# Reading a Binder Surface: Fitting a Minibinder to a Caspase Recruitment Domain

The target is caspase recruitment domain-containing protein 16, isoform X1, from geckos (Gekkota); the sequence used may be one domain of the protein. Caspase recruitment domains are small helical folds that pair with one another in cell-death and inflammatory signalling. The binder is a 64-residue minibinder. Each candidate below carries one or two mutations and is compared with the parent sequence, meaning the best design so far. Every structure and every outcome here is computed, not measured, and no experiment has yet checked any of them.

Target sequence: MADTKLREVRTQFVAKVNKAVIYGVLDDLQEEQVLNEAETEEVKQQSTLTQEQARMLIDGVRRKGPSASLIAIKCLCSRDAFLAEELGLKAFLAEPQGHQTKILPEPLLHIQKNAPTMMHD

Starting binder sequence: PRIEVEEDDYNLLMEIYNDPDYEFWMDKDGEVKVLPKNGATEEDPKYDFYYNQFKRLAKKYFLQ

Predicted complex (target, then binder):
């Protein structure tokens, strides 16, 4: 899972990332709607220390779950290919996955749900 | 009805569907709705992400 992968690389990410990459990834995550403007500004403004900004970035993304974390991994791979390679993130993205479409199970076909209804209706 | 879904989109739908803190759906008019559960609020960091992604997914796969 991508959030577990980010947890595994957290210490090395914080130790090695530079501020330009952090700000680029923040911009990318805002464009992908993973982070909103307030969250992005909080990372930039809460501390001027690069390592604290890195901690806030990676922890903020991990809290949003595996899909948000996967998007962040892709963004980091694009912004700093050398660091991404060193952290094993390029290898993580290259792991064989089904590249095939999947069929939605019947329960998910009914994404339309009614609010609780009156029983006597 | 058979709906083919890209793998990343499928995984995200399953992630949202299985989350215990929120129930997302599309009403009969095509509008996305949410019911927070277990004391969850709209201030949780994952809420905005799930809402925006569910809206995108609903438009992509269910509002053709």
């Amino acid at each position: 899972m991508a959030d577990t992968k980010l947890r595994e690389v957290r210490t090395q990410f914080v130790a090695k990332v530079n501020k330009a990459v952090i700000y680029g990834v923040l911009d990318d995550l805002q464009e992908e709607q993973v982070l909103n403007e307030a969250e992005t500004e909080e990372v930039k403004q809460q501390s001027t220390l690069t390592q604290e900004q890195a901690r806030m970035l990676i922890d903020g993304v991990r809290r949003k779950g595996p899909s948000a974390s996967l998007i962040a991994i892709k963004c980091l791979c694009s912004r700093d290919a050398f660091l991404a390679e060193e952290l094993g993130l390029k290898a993580f993205l290259a792991e064989p996955q089904g590249h095939q479409t999947k069929i939605l199970p019947e329960p998910l076909l009914h994404i339309q749900k009614n609010a609780p209804t009156m029983m006597h209706d | 009805p058979r709906i083919e879904v890209e793998e990343d989109d499928y995984n995200l739908l399953m992630e949202i569907y299985n989350d215990p803190d929120y129930e997302f759906w599309m009403d009969k008019d095509g509008e996305v709705k949410v019911l927070p559960k277990n004391g969850a609020t709209e201030e949780d960091p994952k809420y905005d992400f799930y809402y925006n992604q569910f809206k995108r997914l609903a438009k992509k796969y269910f509002l053709q």

The binder meets the target along several stretches. Its first strand runs beside the target's strand at T101 to I103, with binder I3 and V5 forming backbone hydrogen bonds to target L104 and K102. Its helix 1 crosses that strand and reaches target P66, S67 and L108. Its helix 2 lays F49 against target V34, S67, A68 and I71, while binder F54 and F62 sit nearer target I111. Binder W25 and M26, on strand 2, meet the loop that follows I111. The site is therefore mixed: greasy patches, exposed backbone, and lysines such as K64 and K74 around them.

## Helix 2 and the strand-side loop

The first candidate combines F49Q and Q53N, both on binder helix 2. In the parent sequence, F49 packs against target V34, S67, A68 and I71, while Q53 makes only marginal contact with target E32. Swap in F49Q with Q53N and the binder ends up, by prediction, a weaker binder. The model settles on no clear placement for either new side chain, so their contacts can't be read. A likely reason is that glutamine is polar and lacks the ring that F49 sets against a largely nonpolar patch, though Q53N may contribute. The parent sequence is unchanged.

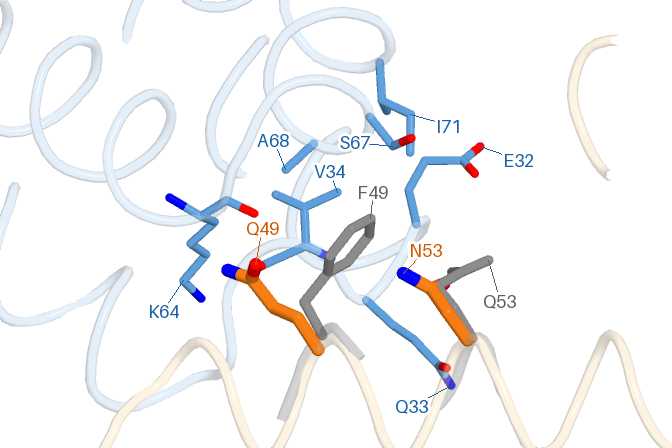
F49Q and Q53N laid onto the parent pose, with old side chains gray, new ones orange, and target residues E32, Q33, V34, K64, S67, A68 and I71 blue. Throughout, dashed lines are the polar contacts of just the one model drawn; the text counts only contacts that most of the models share.

The next candidate carries F62M alone. F62 lies further along binder helix 2, packed against target L104 and I111. If F62M is introduced into the binder, predicted binding to the target stays about the same. M62 keeps no steady contact with the target, and the backbone hydrogen bond between binder M26 and target I111 also disappears from the model. Those losses would suggest a penalty, so the contacts don't explain the even result. Methionine is at least still large and nonpolar. The mutation is not carried forward.

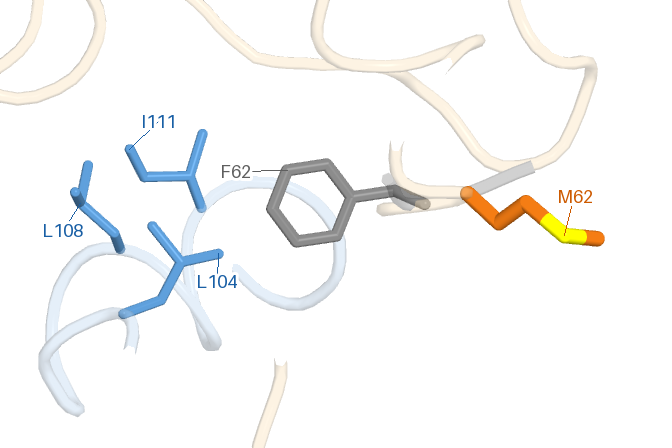
F62M in close-up, with target residues L104, L108 and I111.

Another candidate pairs R2Q with F49I. Binder R2, in the loop before strand 1, packs on target I103; F49 has the contacts already described. Here's the takeaway for R2Q with F49I: predicted binding deteriorates. Neither replacement has a placement the model can be trusted on. Isoleucine is as greasy as the site could ask for but has no aromatic ring, which may be what F49 supplies. The R2Q change arrives alongside it, so the blame can't be divided. The parent sequence stays.

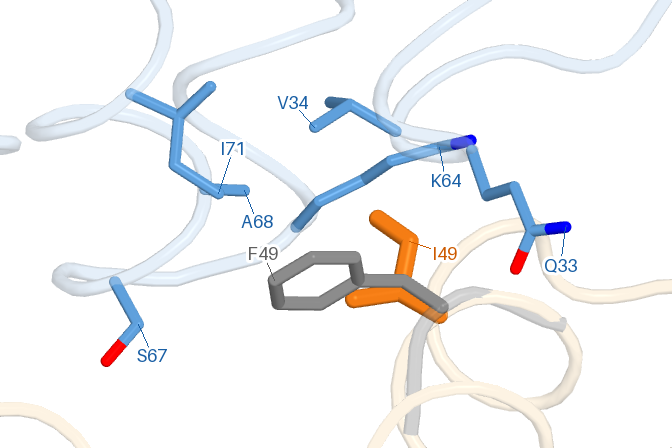
F49I laid onto the parent pose, with target residues Q33, V34, K64, S67, A68 and I71.

## Helix 1 and the loop before helix 2

D8F changes one residue on binder helix 1. D8 is negatively charged and forms a salt bridge with target K74; phenylalanine gives up that charge for a large nonpolar ring. The interaction between the target and the D8F variant is predicted to benefit, and by a large margin. F8 now packs on target S67, L70 and I71. Nearby, binder F24 gains contacts with target L108 and I111, while binder M14 lets go of L108. Because this mutation is alone, the gain belongs to it: burying a ring against leucine and isoleucine probably repays more than the lost salt bridge. D8F joins the parent sequence.

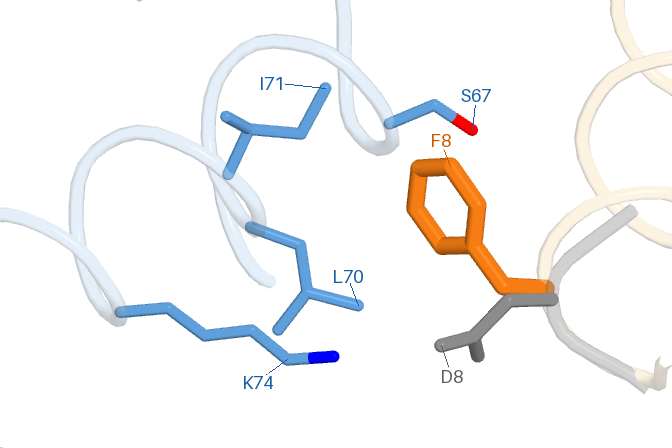
D8F in close-up, with target residues S67, L70, I71 and K74.

The next candidate brings P45D and F49H together. Binder P45, in the loop leading to helix 2, packs on target K64. F49 still covers target V34, S67 and A68. One would expect the P45D and F49H variant, compared with the parent sequence, to bind the target far more weakly. No reliable placement emerges for either residue. Aspartate near a lysine might look attractive on charge alone, but it doesn't rescue this pair. Histidine keeps a ring yet is more polar than phenylalanine, which may suit this patch poorly. The two effects remain entangled, and the parent sequence is kept.

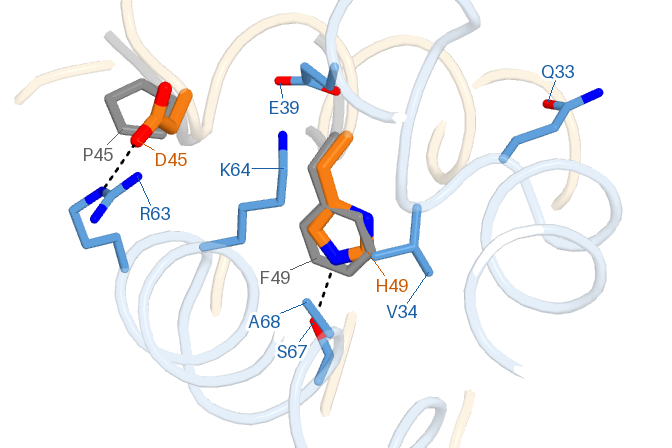
F49H and P45D in close-up, with target residues Q33, V34, E39, R63, K64, S67 and A68.

## Residues behind the interface, and position 13

Y22F and A58V come next, on binder strand 2 and helix 2. Neither Y22 nor A58 holds a steady contact with the target. Y22F removes a hydroxyl group; A58V adds a little nonpolar bulk. Swap in both and the binder ends up a stronger binder in the model's estimate. The new residues don't touch the target either. Binder M26 gains packing on target I111, and M14 loses its packing on target P105. These small shifts don't account for the gain, nor do they show which mutation matters. Both enter the parent sequence.

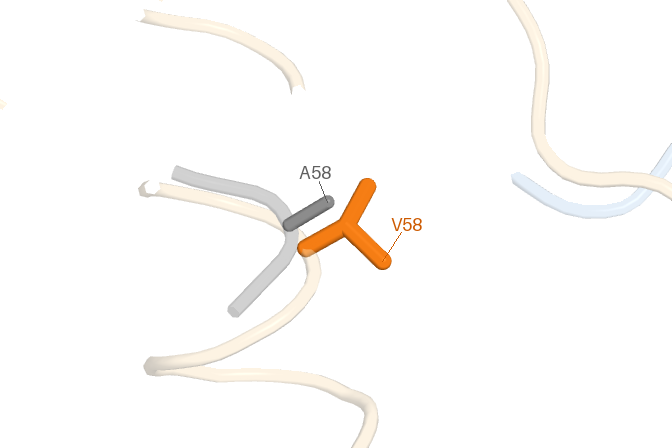
A58V in close-up, where no target residue is close enough to be drawn.

L13M is a single change on binder helix 1. L13 only grazes target L104, L108 and I111. If L13M is introduced into the binder, binding to the target is predicted to stay about the same. The longer methionine does pack on target L104 and L108, and binder M26 gains backbone hydrogen bonds to target I111 and K113. Against that, M26 stops packing on I111, and binder L12 loses its contact with target S67. Gains and losses may simply offset one another. The parent sequence keeps L13.

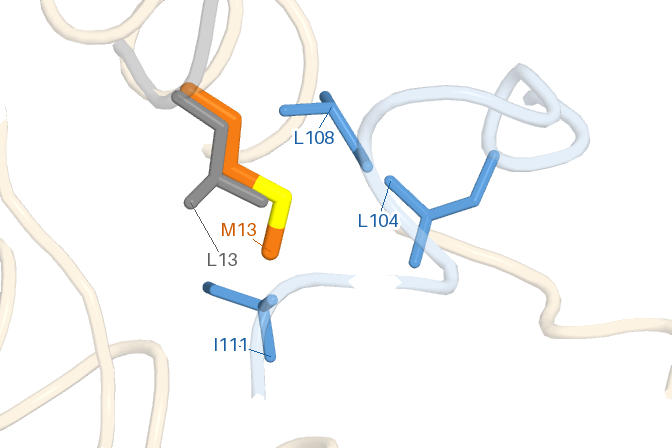
L13M in close-up, with target residues L104, L108 and I111.

A related candidate has L13M again, now with K33R on binder strand 3. K33 has no steady contact with the target, and arginine preserves its positive charge. Here's the takeaway for L13M with K33R: predicted binding holds steady. M13 again packs on target L104 and L108, M26 again trades packing on I111 for backbone hydrogen bonds to I111 and K113, and R33 stays clear of the target. Swapping one positive side chain for another away from the interface plausibly changes little. The parent sequence is retained.

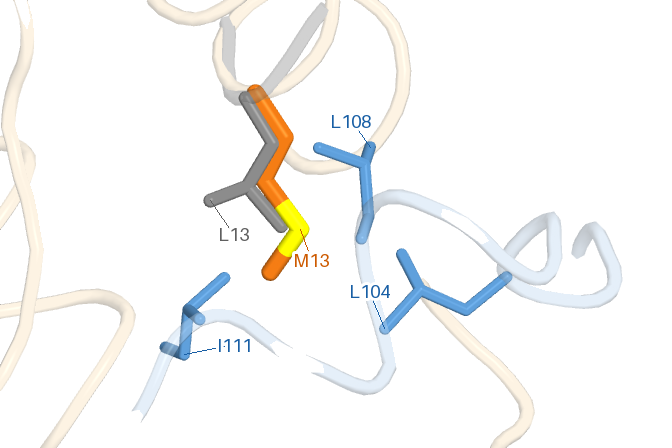
L13M, from the candidate that also carries K33R, with target residues L104, L108 and I111.

## Turns, loops and the two helices together

D29L and F54L form the next pair. D29 sits in a binder loop without steady target contact, whereas F54, on helix 2, packs on target I111. The interaction between the target and the D29L and F54L variant is predicted to suffer badly. The model gives no dependable position for either leucine. F54L trades a ring for a smaller nonpolar side chain, and D29L puts a greasy residue where a charged one stood; either could be harmful, and this candidate doesn't separate them. Neither is carried forward.

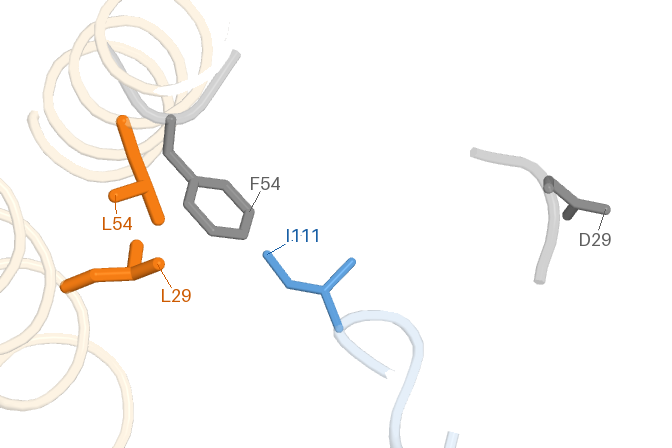
F54L and D29L laid onto the parent pose, with target residue I111.

Next come E7P and P45L. Binder E7, on helix 1, packs on target G98 and uses its side chain to hydrogen-bond the backbone of target H99. P45 packs on target R63. One would expect the E7P and P45L variant, compared with the parent sequence, to bind the target more weakly. P7 packs on G98, H99 and Q100, and L45 touches R63 and K64 while its backbone hydrogen-bonds K64. Contact is plentiful, then, but proline's side chain can't replace glutamate's hydrogen bond, which may be part of the cost. The parent sequence stands.

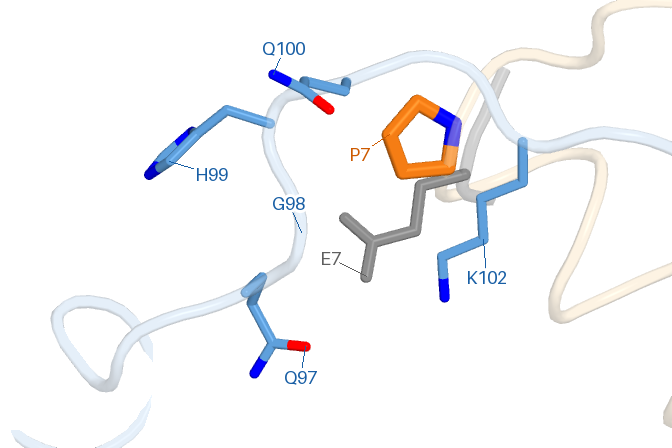
E7P in close-up, with target residues Q97, G98, H99, Q100 and K102.

L12F and F49L move a phenylalanine onto binder helix 1 and take one off helix 2. L12 packs on target S67; F49 packs on V34, S67, A68 and I71. Swap in L12F with F49L and the binder ends up, by prediction, a weaker binder. F12 still packs on S67, and binder M14 gains target P105. L49 keeps V34 and A68 and adds K64, but loses S67 and I71. Leucine is nonpolar, so greasiness alone may not be enough at position 49, although L12F could share the cost. Nothing changes in the parent sequence.

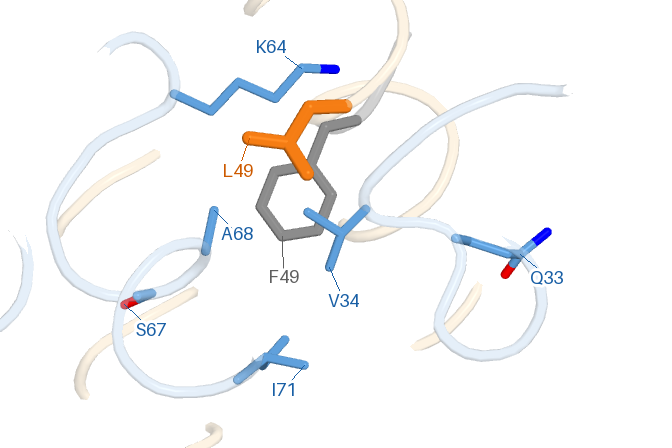
F49L in close-up, with target residues Q33, V34, K64, S67, A68 and I71.

The following candidate joins L13M to P36L. L13 grazes target L104, L108 and I111, as before, and P36, on binder strand 3, has no steady target contact. If L13M and P36L are introduced into the binder, predicted binding to the target improves. M13 packs on L104 and L108, and M26 swaps its packing on I111 for a backbone hydrogen bond there. L36 still doesn't touch the target. Since L13M alone leaves this same parent about level, P36L seems to matter, alone or in combination, but the contacts don't show how. Both mutations are adopted.

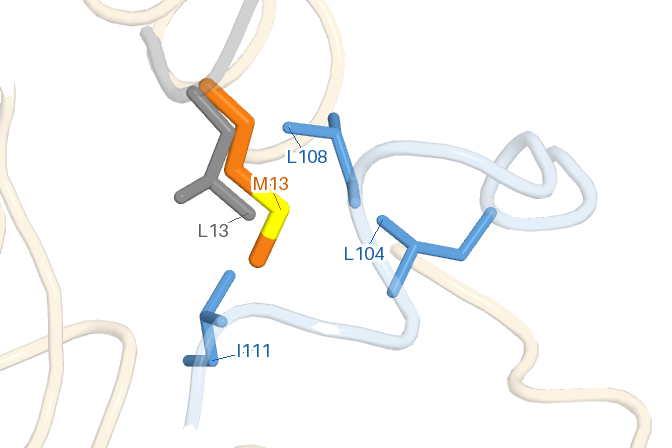
L13M, from the candidate that also carries P36L, with target residues L104, L108 and I111.

## Polar and aromatic contacts on helix 1

E15D shortens one acidic side chain on binder helix 1. E15 packs on target P66 and hydrogen-bonds both the backbone and the side chain of target S67. Here's the takeaway for E15D: predicted binding deteriorates sharply. D15 keeps only the hydrogen bond to the S67 side chain. Binder K28 gains a backbone hydrogen bond to target Q112, without making up the difference. The charge is the same, so the shorter reach is the likely problem. E15 remains in the parent sequence.

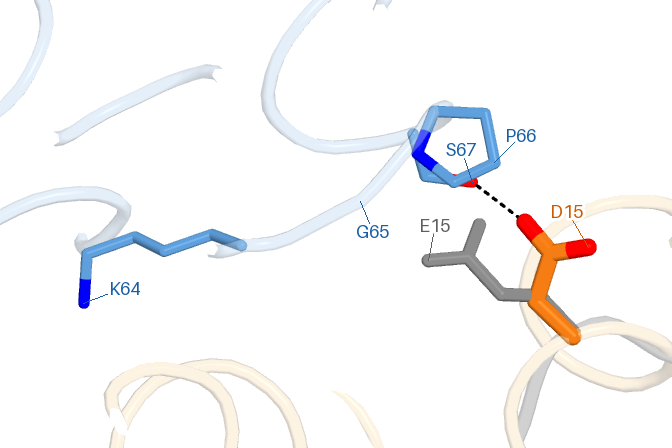
E15D in close-up, with target residues K64, G65, P66 and S67.

F8D and M13L restore two of the starting residues at once. In the parent sequence, F8 packs on target S67, L70 and I71, and M13 packs on L104 and L108. The interaction between the target and the F8D and M13L variant is predicted to suffer. D8 regains its salt bridge with target K74, L13 falls back to grazing L104 and L108, and binder Y10 gains L104. Losing the ring's nonpolar contacts probably outweighs the recovered charge pair, with any share from M13L unresolved. The parent sequence stays put.

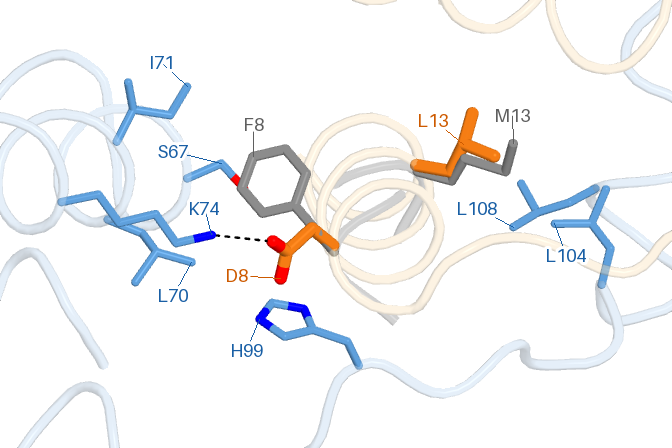
F8D and M13L in close-up, with target residues S67, L70, I71, K74, H99, L104 and L108.

F8Q and E23Y test a polar side chain on helix 1 and an aromatic one on strand 2. F8 has the contacts just given, while binder E23 packs on target P116. One would expect the F8Q and E23Y variant, compared with the parent sequence, to bind the target far more weakly. Q8 hydrogen-bonds target K74 but no longer packs on the greasy patch. Y23 packs on N114 and P116, and its side chain hydrogen-bonds the backbone of N114. The losses at position 8 may dominate, but the pair can't be split. Neither mutation is kept.

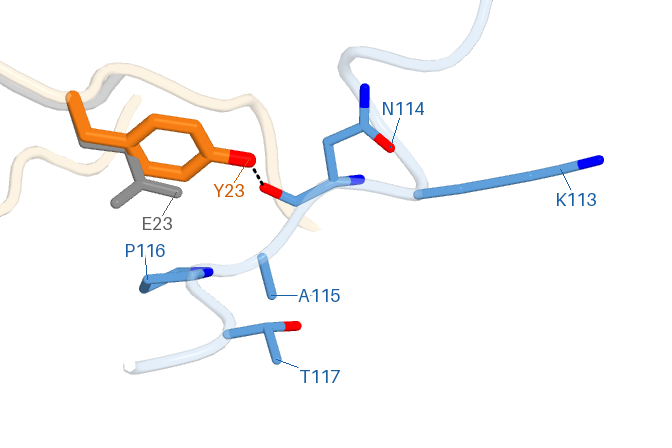
E23Y in close-up, with target residues K113, N114, A115, P116 and T117.

## The loop at position 44, and helix 2 again

D44G replaces a charged residue with the smallest one, in the binder loop before helix 2. D44 has no steady contact with the target. Swap in D44G and the binder ends up a stronger binder, as the model sees it. G44 makes no steady contact either, and no other contact change is seen. The credit belongs to this mutation, but the interface doesn't reveal the mechanism. D44G becomes part of the parent sequence.

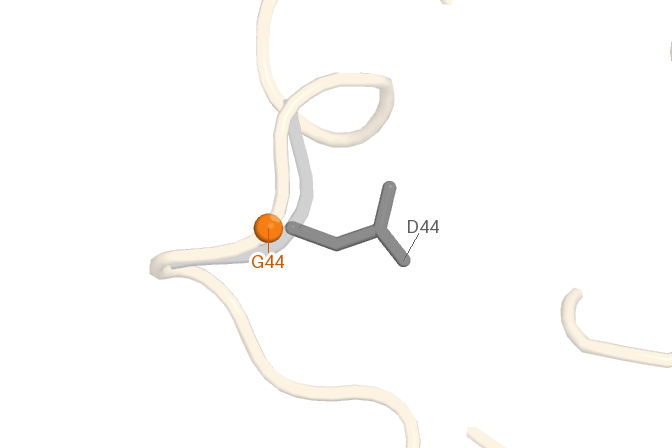
D44G in close-up, where no target residue is close enough to be drawn.

F49T and F62Y alter two phenylalanines on binder helix 2. F49 packs on target V34, S67, A68 and I71; F62 packs on L104 and I111. If F49T and F62Y are introduced into the binder, binding to the target is predicted to weaken greatly. The model offers no firm placement for either residue. Threonine is smaller and more polar than phenylalanine, and tyrosine brings a hydroxyl to a nonpolar contact, so both could hurt. Their shares are unknown, and the parent sequence is again unchanged.

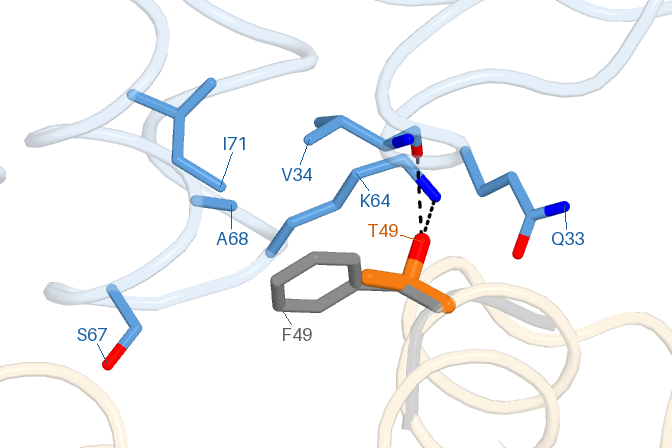
F49T in close-up, with target residues Q33, V34, K64, S67, A68 and I71.

## The whole interface

The best design overall is the parent sequence as it now stands, carrying D8F, L13M, Y22F, P36L, D44G and A58V. It is predicted to bind far better than the starting design.

Final binder sequence: PRIEVEEFDYNLMMEIYNDPDFEFWMDKDGEVKVLLKNGATEEGPKYDFYYNQFKRLVKKYFLQ

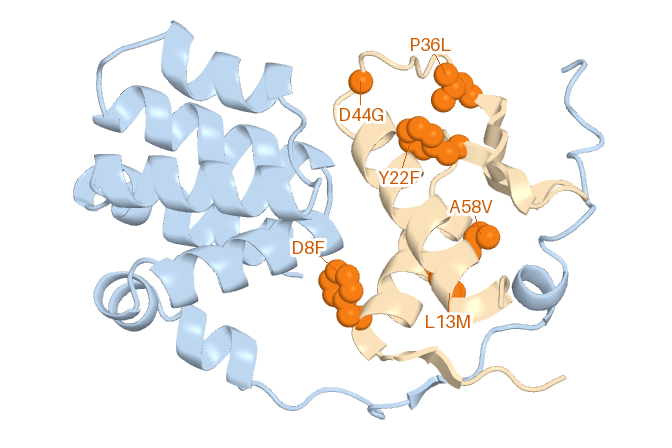
The whole final complex, with the target pale blue, the binder pale orange, and the side chains that differ from the start shown as orange spheres.

## What this target wants from a binder

The predictions favor a large nonpolar ring at binder position 8, set against target S67, L70 and I71. Aspartate there can pair with K74, yet D8F alone brings a large predicted gain. Glutamine also fares badly, though only alongside E23Y.

Position 49 favors phenylalanine against target V34, S67, A68 and I71. Glutamine, isoleucine, histidine, leucine and threonine all appear in weaker candidates, but always with a second mutation, so the case is consistent rather than isolated. Position 54 may also prefer phenylalanine near I111, with the same doubt. Position 62 is more forgiving: methionine alone holds level.

Position 15 calls for glutamate, long enough to reach P66 and S67; aspartate alone is predicted to be much worse. Glutamate at position 7 looks worth keeping for its hydrogen bond to the target backbone near G98, though E7P is never tried alone. At position 13, leucine and methionine are nearly interchangeable by themselves.

The backbone pairing of I3 and V5 with the target's L104 and K102 runs through the starting and final designs alike, so it is sensible to preserve. Finally, residues that never touch the target still count: D44G helps alone, and Y22F with A58V helps as a pair, for reasons the contacts leave open. The predictions advise against trading the buried rings for polar or smaller side chains, and against judging a mutation by its new contacts alone.